# Fitting a nanobody to Coenzyme PQQ synthesis protein D

The target was Coenzyme PQQ synthesis protein D from Methylacidimicrobium: MDIAKRERLERAGEAVSTEIDGAIVILQTEDGIYYQLDGVGRRIWELLEEPASLEALVSALVAEFEVDKNRCLADTEALLGELLERRLVRRVGDFR

The starting binder was a nanobody: QVQLVESGGGLVQAGGSLTLSCVASGRTFSDYAMGWFRQAPGKEREFVAAISARTGLKNYADSVKGRFTISRDDAKNTVYLQMNSLKPEETAVYYCAALLGGKSSPEPEVYDYWGQGTQVTVSS

Computed backbone of the complex, before any changes:
């Protein structure tokens, strides 16, 4: 999944979420599948409460966790790609 | 070829806990989504939980949400299912499954490899 660094992503309207015991549980309402994110994945989902780019997400995570930027970029890109494929996240302006 | 071996099944009282393990042999375990399914006698095989490759995104059947936890350790080629607050209805053979391509699925038909299963029996 190709994600341009400055392309803004947002939570899909069909993805309803809540926090339980330090994890984020997400229901994709179109297919009825529940997903779960914890750790850094949970934080990425929290930061997507407002639209954000891959670049902005990585900057926030590096500042908060003092992690290697290149590793953080790769891991964040992989997760955002899967969230896009599962329609939990969408590109800003994509009305599908 | 991937071979999957489940372990950790057994007899437990209702309300009890068990941890299932599934060890994969073969190459590139990290490229596989892993799933747990179960089958009670006379019933269809039922999705329990799955975890995507690399990203760690997890999904669960509604009936086990909050009580079961899937995890994986790619260094040990192992996927786990922690089962808490077990109910008699959860008596079944539990199967581990692997799907190349990294995206987990609740559909048993898409999984490429299956283990032989481990029996879990929950007594009242």
């Amino acid at each position: 999944m190709d994600i341009a660094k400055r392309e803004r992503l947002e939570r899909a309207g069909e993805a309803v979420s809540t926090e339980i015991d330090g994890a984020i549980v997400i229901l994709q309402t179109e297919d009825g599948i529940y997903y779960q994110l914890d750790g850094v994945g949970r934080r990425i989902w929290e930061l997507l409460e407002e639209p954000a780019s891959l670049e902005a997400l990585v900057s926030a995570l590096v500042a908060e966790f003092e992690v290697d930027k290149n590793r953080c970029l790769a891991d964040t890109e992989a997760l955002l790609g899967e969230l896009l494929e599962r329609r939990l996240v969408r590109r800003v302006g994509d009305f599908r | 070829q991937v071979q999957l071996v489940e372990s950790g099944g057994g007899l437990v009282q209702a309300g009890g806990s068990l941890t299932l393990s599934c060890v994969a042999s073969g190459r590139t375990f990290s490229d596989y989504a892993m799933g747990w399914f179960r089958q009670a006698p006379g019933k269809e095989r039922e999705f329990v939980a799955a975890i995507s490759a690399r990203t760690g995104l997890k999904n669960y059947a509604d009936s086990v949400k909050g009580r079961f936890t899937i995890s994986r350790d790619d260094a040990k080629n192992t996927v786990y299912l922690q089962m808490n607050s077990l109910k008699p209805e959860e008596t079944a053979v539990y199967y581990c499954a692997a799907l190349l391509g990294g995206k987990s699925s609740p559909e048993p038909e898409v999984y490429d490899y299956w283990g032989q299963g481990t029996q879990v029996t929950v007594s009242s």

The site on the target had two parts: a strand running through Ile33, Tyr34, Tyr35, Gln36 and Leu37, and a neighbouring helix that mixed hydrophobic residues such as Leu79 with charged ones such as Asp75, Glu82 and Arg86. The nanobody's CDR2 loop spanned both. Its framework lay against the strand, while its CDR3 loop reached the target's Ile33 and Arg86. Numbering here is sequential along each chain, without an antibody scheme.

All structures and effects on binding below came from computation, not from measurement. Each mutant carried one mutation added to the current lead, the best design up to that point, and was compared with it.

## CDR2 across the helix and strand

Isoleucine in place of the binder's Thr55 was predicted to boost binding greatly. Threonine had rested against the target's Ala78, Leu79 and Glu82, with a hydrogen bond to the glutamate. Isoleucine gave up that bond and settled against the target's Asp75 and Leu79. Elsewhere, the binder's Arg54 gained a salt bridge to Asp75, and its Lys103 came into contact with Glu82. A larger nonpolar side chain probably suited the surface around Leu79, though the new contacts nearby may have contributed too. This mutant became the current lead.

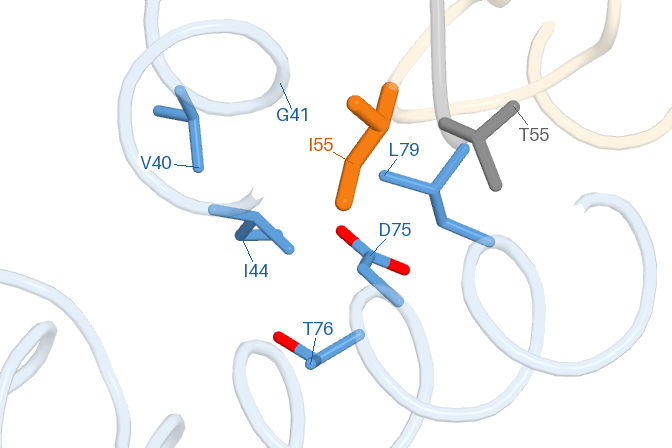
Isoleucine (orange) in place of Thr55 (gray), with the old binder laid onto the new pose and target residues, including Val40, Asp75 and Leu79, in blue. Here and below, any dashes link polar atoms that lie close in one sampled model; the discussion ignores those that don't recur across predictions.

With alanine in place of the binder's Asn59, predicted binding was stronger. Asparagine had only grazed the target's Ile33, Tyr34 and Tyr35, whereas alanine sat against Tyr35. The binder also gained a backbone-to-backbone hydrogen bond from its Tyr60 to the target's Tyr34, a contact from its Asp62 to that same tyrosine, and a backbone hydrogen bond from its Ser104 to the target's Glu82. Trimming the side chain may have let the two backbones pair more closely. The mutation was carried forward.

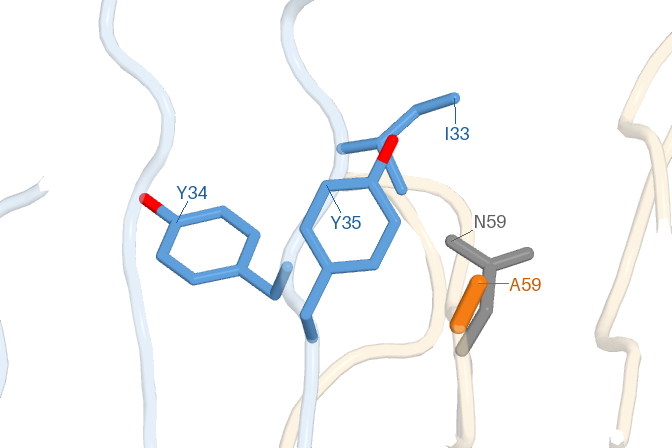
Alanine in place of Asn59, beside the target's Ile33, Tyr34 and Tyr35.

Serine in place of the binder's Arg54 was predicted to diminish binding. Arginine had lain against the target's Asp75 and formed a salt bridge with it, despite the nearby positive charge of the target's Arg71. Serine made only a hydrogen bond to Asp75. The packing and charge pairing were apparently worth more than relief from any repulsion, and arginine stayed.

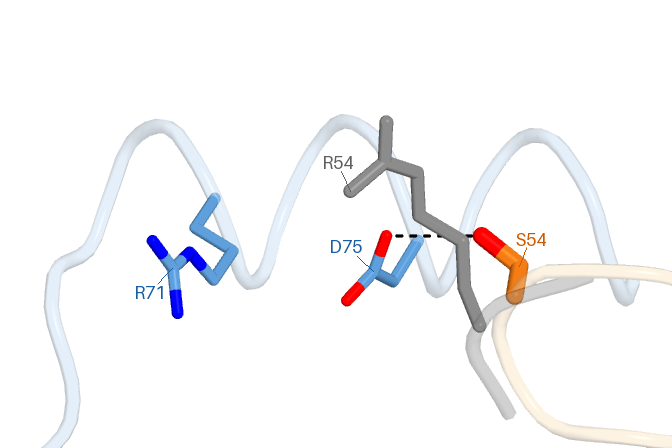
Serine in place of Arg54, with the target's Arg71 and Asp75.

## Around the target's Glu82

Isoleucine in place of Lys103, in CDR3, left predicted binding about the same. Both side chains touched the target's Glu82, but isoleucine could not keep lysine's salt bridge to the target's Glu85. The binder's Ser104 also lost its hydrogen bonds to Glu82. The contacts alone did not explain why these losses cost so little. The current lead was retained.

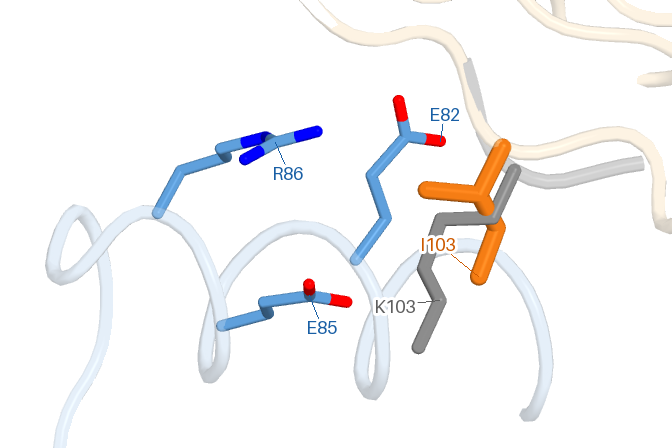
Isoleucine in place of Lys103, near the target's Glu82, Glu85 and Arg86.

Aspartate in place of Leu57, in CDR2, made predicted binding far weaker. Leucine had bridged the two parts of the site, touching the target's Tyr35 and Leu37 on the strand and Glu82 and Leu83 on the helix. The mutant could not be placed reliably on the target, so its contacts were unknown. A likely explanation is that aspartate removed hydrophobic packing while bringing a negative charge into a greasy spot beside Glu82. Leucine was kept.

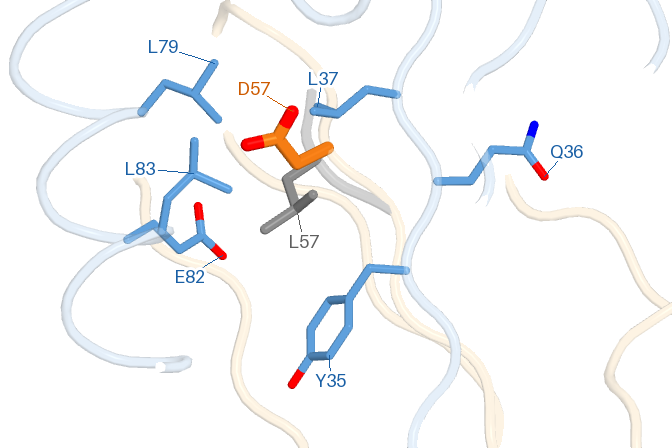
Aspartate in place of Leu57, with the mutant laid onto the earlier design's pose among target residues including Tyr35, Leu37, Glu82 and Leu83.

The mutant with asparagine in place of the binder's Ser52 had weaker predicted binding and was set aside. Serine and asparagine each made a hydrogen bond to the target's Glu82, so the contacts offered no clear reason. The bulkier amide may simply have fitted less comfortably.

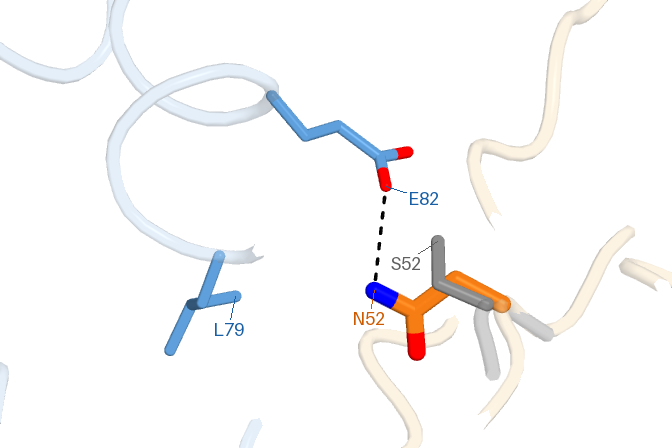
Asparagine in place of Ser52, with the target's Leu79 and Glu82.

Glycine in place of the binder's Lys103 had no appreciable effect on predicted binding. The salt bridge to the target's Glu85 disappeared, and only a glancing contact with Glu82 remained. The binder's Ser104 lost its backbone hydrogen bond to the target's Arg86, while the binder's Phe47 took over from Pro106 against the target's Ile33. That a whole side chain could go suggested it contributed little, but the current lead did not change.

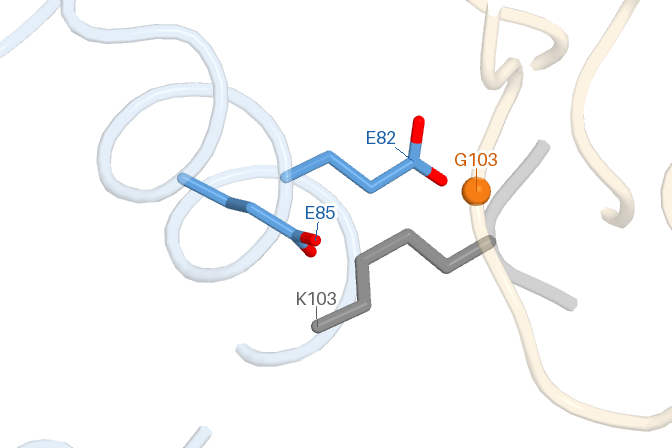
Glycine in place of Lys103, beside the target's Glu82 and Glu85.

## The strand edge and the helix face

With tyrosine in place of Lys58, in CDR2, predicted binding held roughly steady. Both residues lay against the target's Gln36 and paired with its backbone. Lysine had formed a salt bridge with the target's Asp38, in the loop just beyond the strand, and tyrosine instead leaned on that aspartate and hydrogen-bonded to it. This looked like an even trade, and lysine remained.

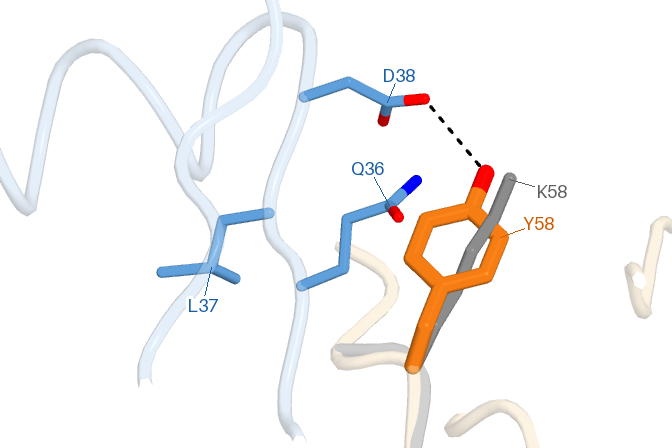
Tyrosine in place of Lys58, along the target's Gln36, Leu37 and Asp38.

Alanine in place of the binder's Lys103 was predicted neither to boost nor to diminish binding. It preserved the contact with the target's Glu82 and dropped the salt bridge to Glu85. Salt bridges exposed to water often add little, because water already stabilizes the separate charges, and that may have applied here. The mutation was not carried forward.

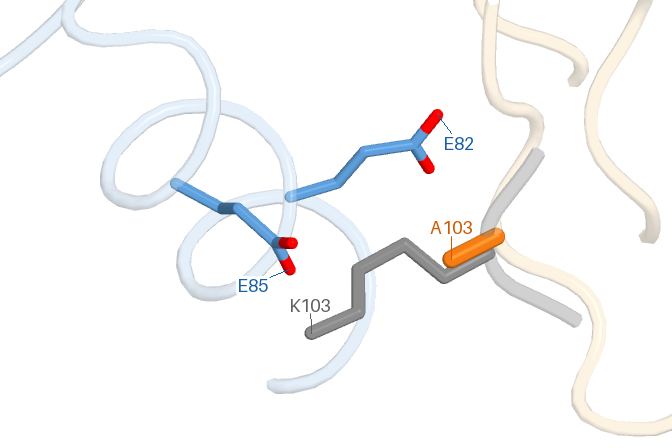
Alanine in place of Lys103, with the target's Glu82 and Glu85.

Proline in place of Ser104, in CDR3, was predicted to diminish binding sharply. Serine had made backbone hydrogen bonds to the target's Glu82 and Arg86, plus a side-chain bond to Glu82. Proline kept only the backbone bond to Arg86. The binder's Arg54 also stopped packing against the target's Asp75, although its Phe47 gained a contact with the target's Ile33. Proline has neither a backbone NH nor a hydroxyl, and its ring restricts a loop's shape, any of which could have mattered. Serine stayed.

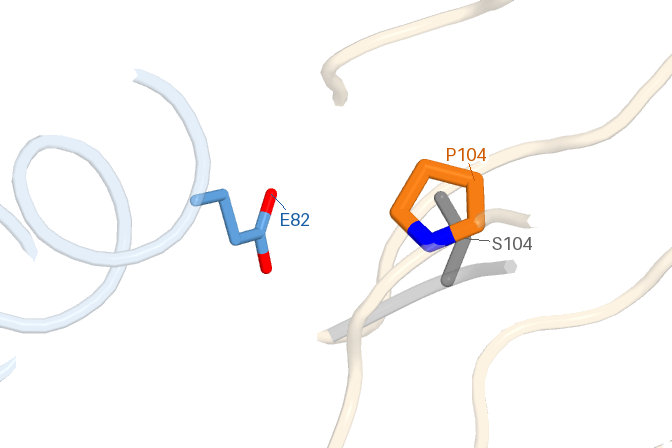
Proline in place of Ser104, next to the target's Glu82.

Arginine in place of Ile55, in CDR2, gave weaker predicted binding. Where isoleucine had nestled against the target's Asp75 and Leu79, arginine found no consistent partner, and the binder's neighbouring Arg54 lost its packing against Asp75. A long, charged side chain seemed a poor substitute for a compact hydrophobic one, even with an acidic residue close by. The current lead kept isoleucine.

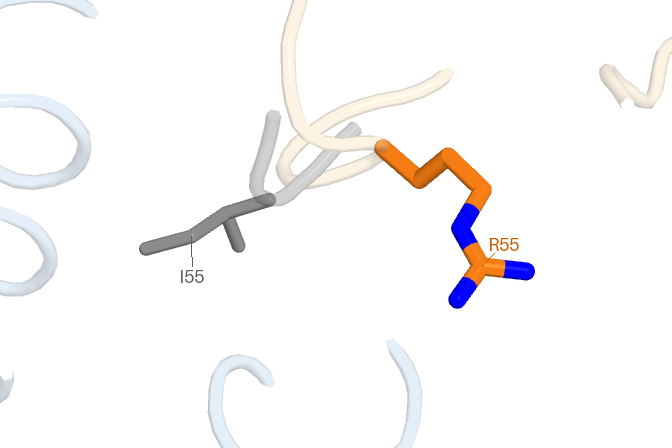
Arginine in place of Ile55, with the old binder laid onto the new pose.

## Near the target's Ile33 and Arg86

Glutamate in place of Pro106, in CDR3, was predicted to boost binding. Proline had touched the target's Ile33, and glutamate kept that contact while adding a salt bridge to the target's Arg86. The side chain of the binder's Ser104 also switched its hydrogen bond from the target's Glu82 to Arg86. Glutamate probably suited this spot because its carbon stem could pack while its tip met a positive charge. This mutant became the current lead.

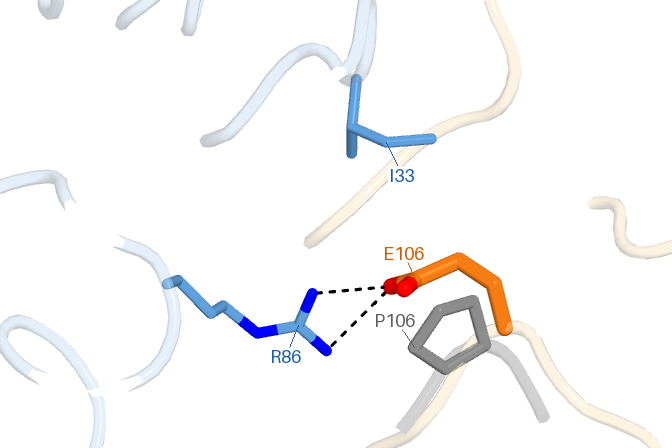
Glutamate in place of Pro106, with the target's Ile33 and Arg86.

For valine in place of the binder's Ala59, predicted binding was essentially unchanged. Like alanine, valine rested on the target's Tyr35. The binder's Tyr60 gained packing against the target's Tyr34, but its Asp62 lost contact with that tyrosine and its Lys65 lost a hydrogen bond to it. The binder's Glu106 also slipped off the target's Ile33. The interface appeared to absorb the extra bulk without benefit, so alanine remained.

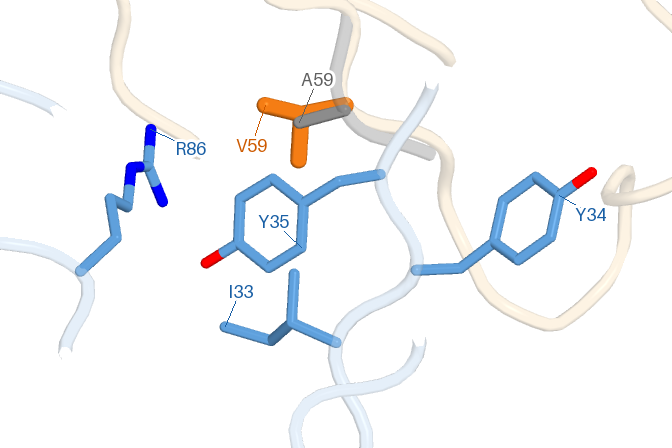
Valine in place of Ala59, near the target's Ile33, Tyr34, Tyr35 and Arg86.

With aspartate in place of the binder's Ser104, predicted binding was much weaker. Aspartate kept the backbone hydrogen bond to the target's Arg86 and formed a salt bridge with it. However, it lost serine's backbone bond to the target's Glu82 and put a negative charge near that glutamate. The binder's Leu57 and Lys103 lost packing against the target's Glu82 and Glu85, respectively, while its Phe47 picked up the target's Ile33. Repulsion and disturbed packing plausibly outweighed the new charge pair, and the mutant was dropped.

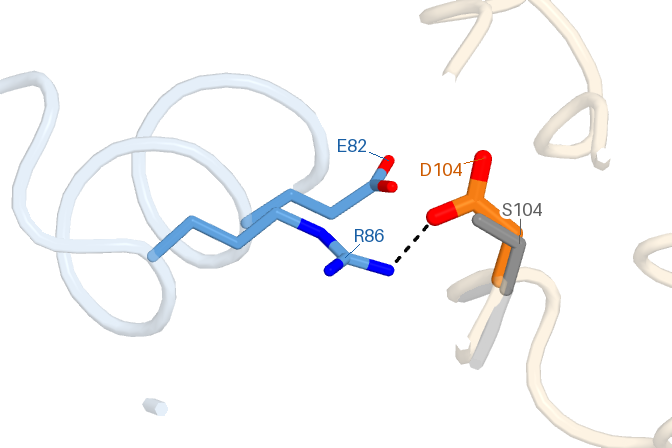
Aspartate in place of Ser104, with the target's Glu82 and Arg86.

## The charged borders of the site

Leucine in place of the binder's Lys58 was predicted to diminish binding. The backbone pairing and packing with the target's Gln36 survived, but nothing replaced the salt bridge to the target's Asp38. Since tyrosine had engaged Asp38 and been tolerated, the position seemed to need some interaction with that aspartate, though not necessarily a positive charge. Lysine was retained.

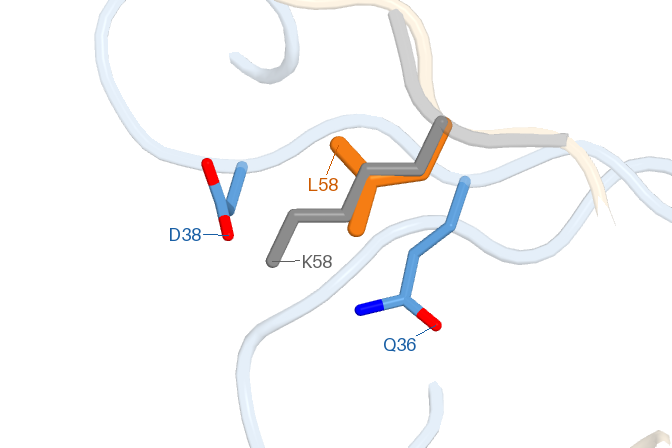
Leucine in place of Lys58, beside the target's Gln36 and Asp38.

Asparagine in place of the binder's Lys103 made little difference to predicted binding. In the current lead, lysine touched the target's Glu82 and Glu85 and formed a salt bridge with the latter, whereas asparagine touched only Glu82. As with isoleucine, glycine and alanine, that bridge appeared dispensable. The mutation was not adopted.

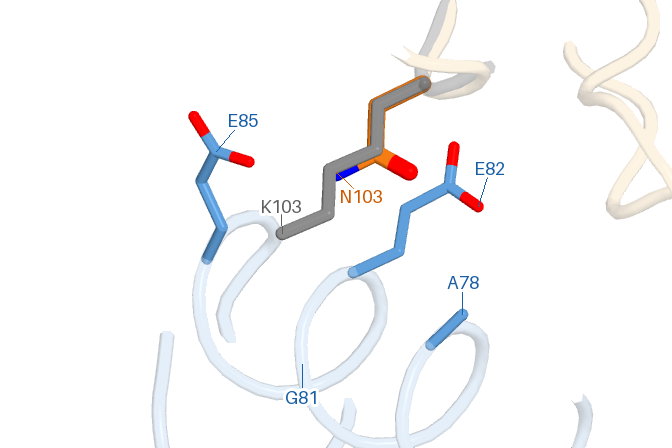
Asparagine in place of Lys103, with the target's Ala78, Gly81, Glu82 and Glu85.

Lysine in place of the binder's Ser104 led to far weaker predicted binding. Serine's hydrogen bonds to the target's Glu82 and Arg86 vanished, and lysine instead paired with the target's Asp31, close to the like charge of the target's Arg87. The binder's Leu57 and Ser105 gained contacts with Arg86, but its Leu57 and Lys103 both came away from Glu82, and Lys103 no longer packed against the target's Glu85. The long side chain probably disrupted the loop's fit along the helix. Serine was kept.

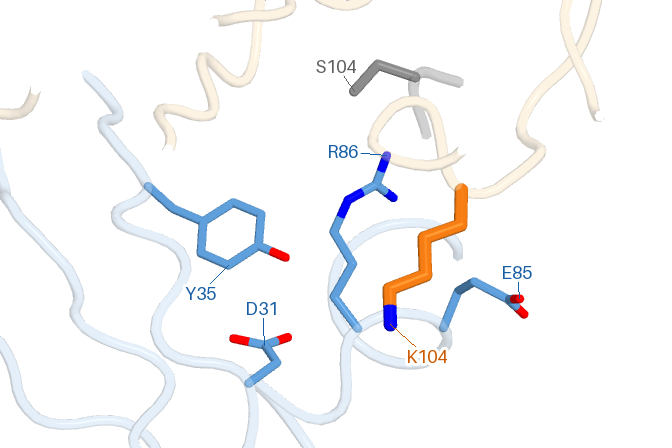
Lysine in place of Ser104, with the old binder laid onto the new pose near the target's Asp31, Tyr35, Glu85 and Arg86.

## The whole interface

The best design overall combined isoleucine in place of Thr55, alanine in place of Asn59 and glutamate in place of Pro106. Its predicted binding was far stronger than that of the starting nanobody, and its interface was modelled with confidence.

Its sequence was: QVQLVESGGGLVQAGGSLTLSCVASGRTFSDYAMGWFRQAPGKEREFVAAISARIGLKAYADSVKGRFTISRDDAKNTVYLQMNSLKPEETAVYYCAALLGGKSSEEPEVYDYWGQGTQVTVSS

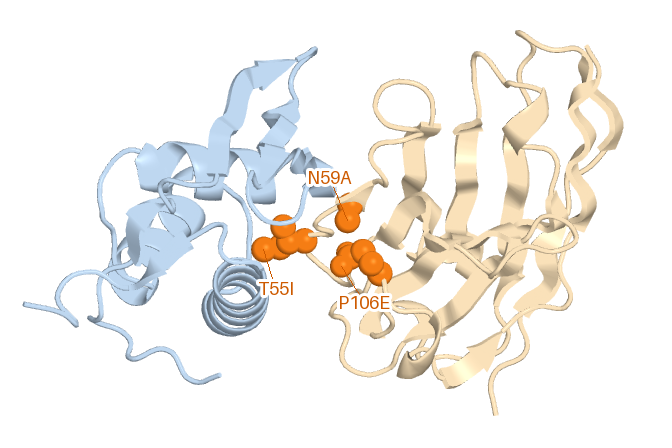
The final complex, with the target in pale blue, the binder in pale orange and the side chains that differ from the start as orange spheres.

Against this target, the predictions favored a binder with a hydrophobic centre in CDR2. In the final design, Ile55 lay against the target's Val40, Asp75 and Leu79, while Leu57 bridged strand and helix. Along the strand, they favored a small nonpolar residue at binder position 59, either alanine or valine, with positions 58 and 60 pairing their backbones with the target's Gln36 and Tyr34.

Around that centre, the predictions favored well-matched polar partners. On the binder, that meant arginine at 54 beside the target's Asp75, lysine or tyrosine at 58 for its Asp38, and glutamate at 106 for its Ile33 and Arg86. Serine was preferred at binder position 52, and strongly so at 104, where it fitted between the target's oppositely charged Glu82 and Arg86. Position 103 tolerated every replacement tried.

The binder changes to avoid, by these predictions, were above all aspartate at 57 and proline, aspartate or lysine at 104. Asparagine at 52, serine at 54, arginine at 55 and leucine at 58 carried smaller but clear costs. An added charge was favored where it found a partner while preserving the packing and backbone hydrogen bonds already there.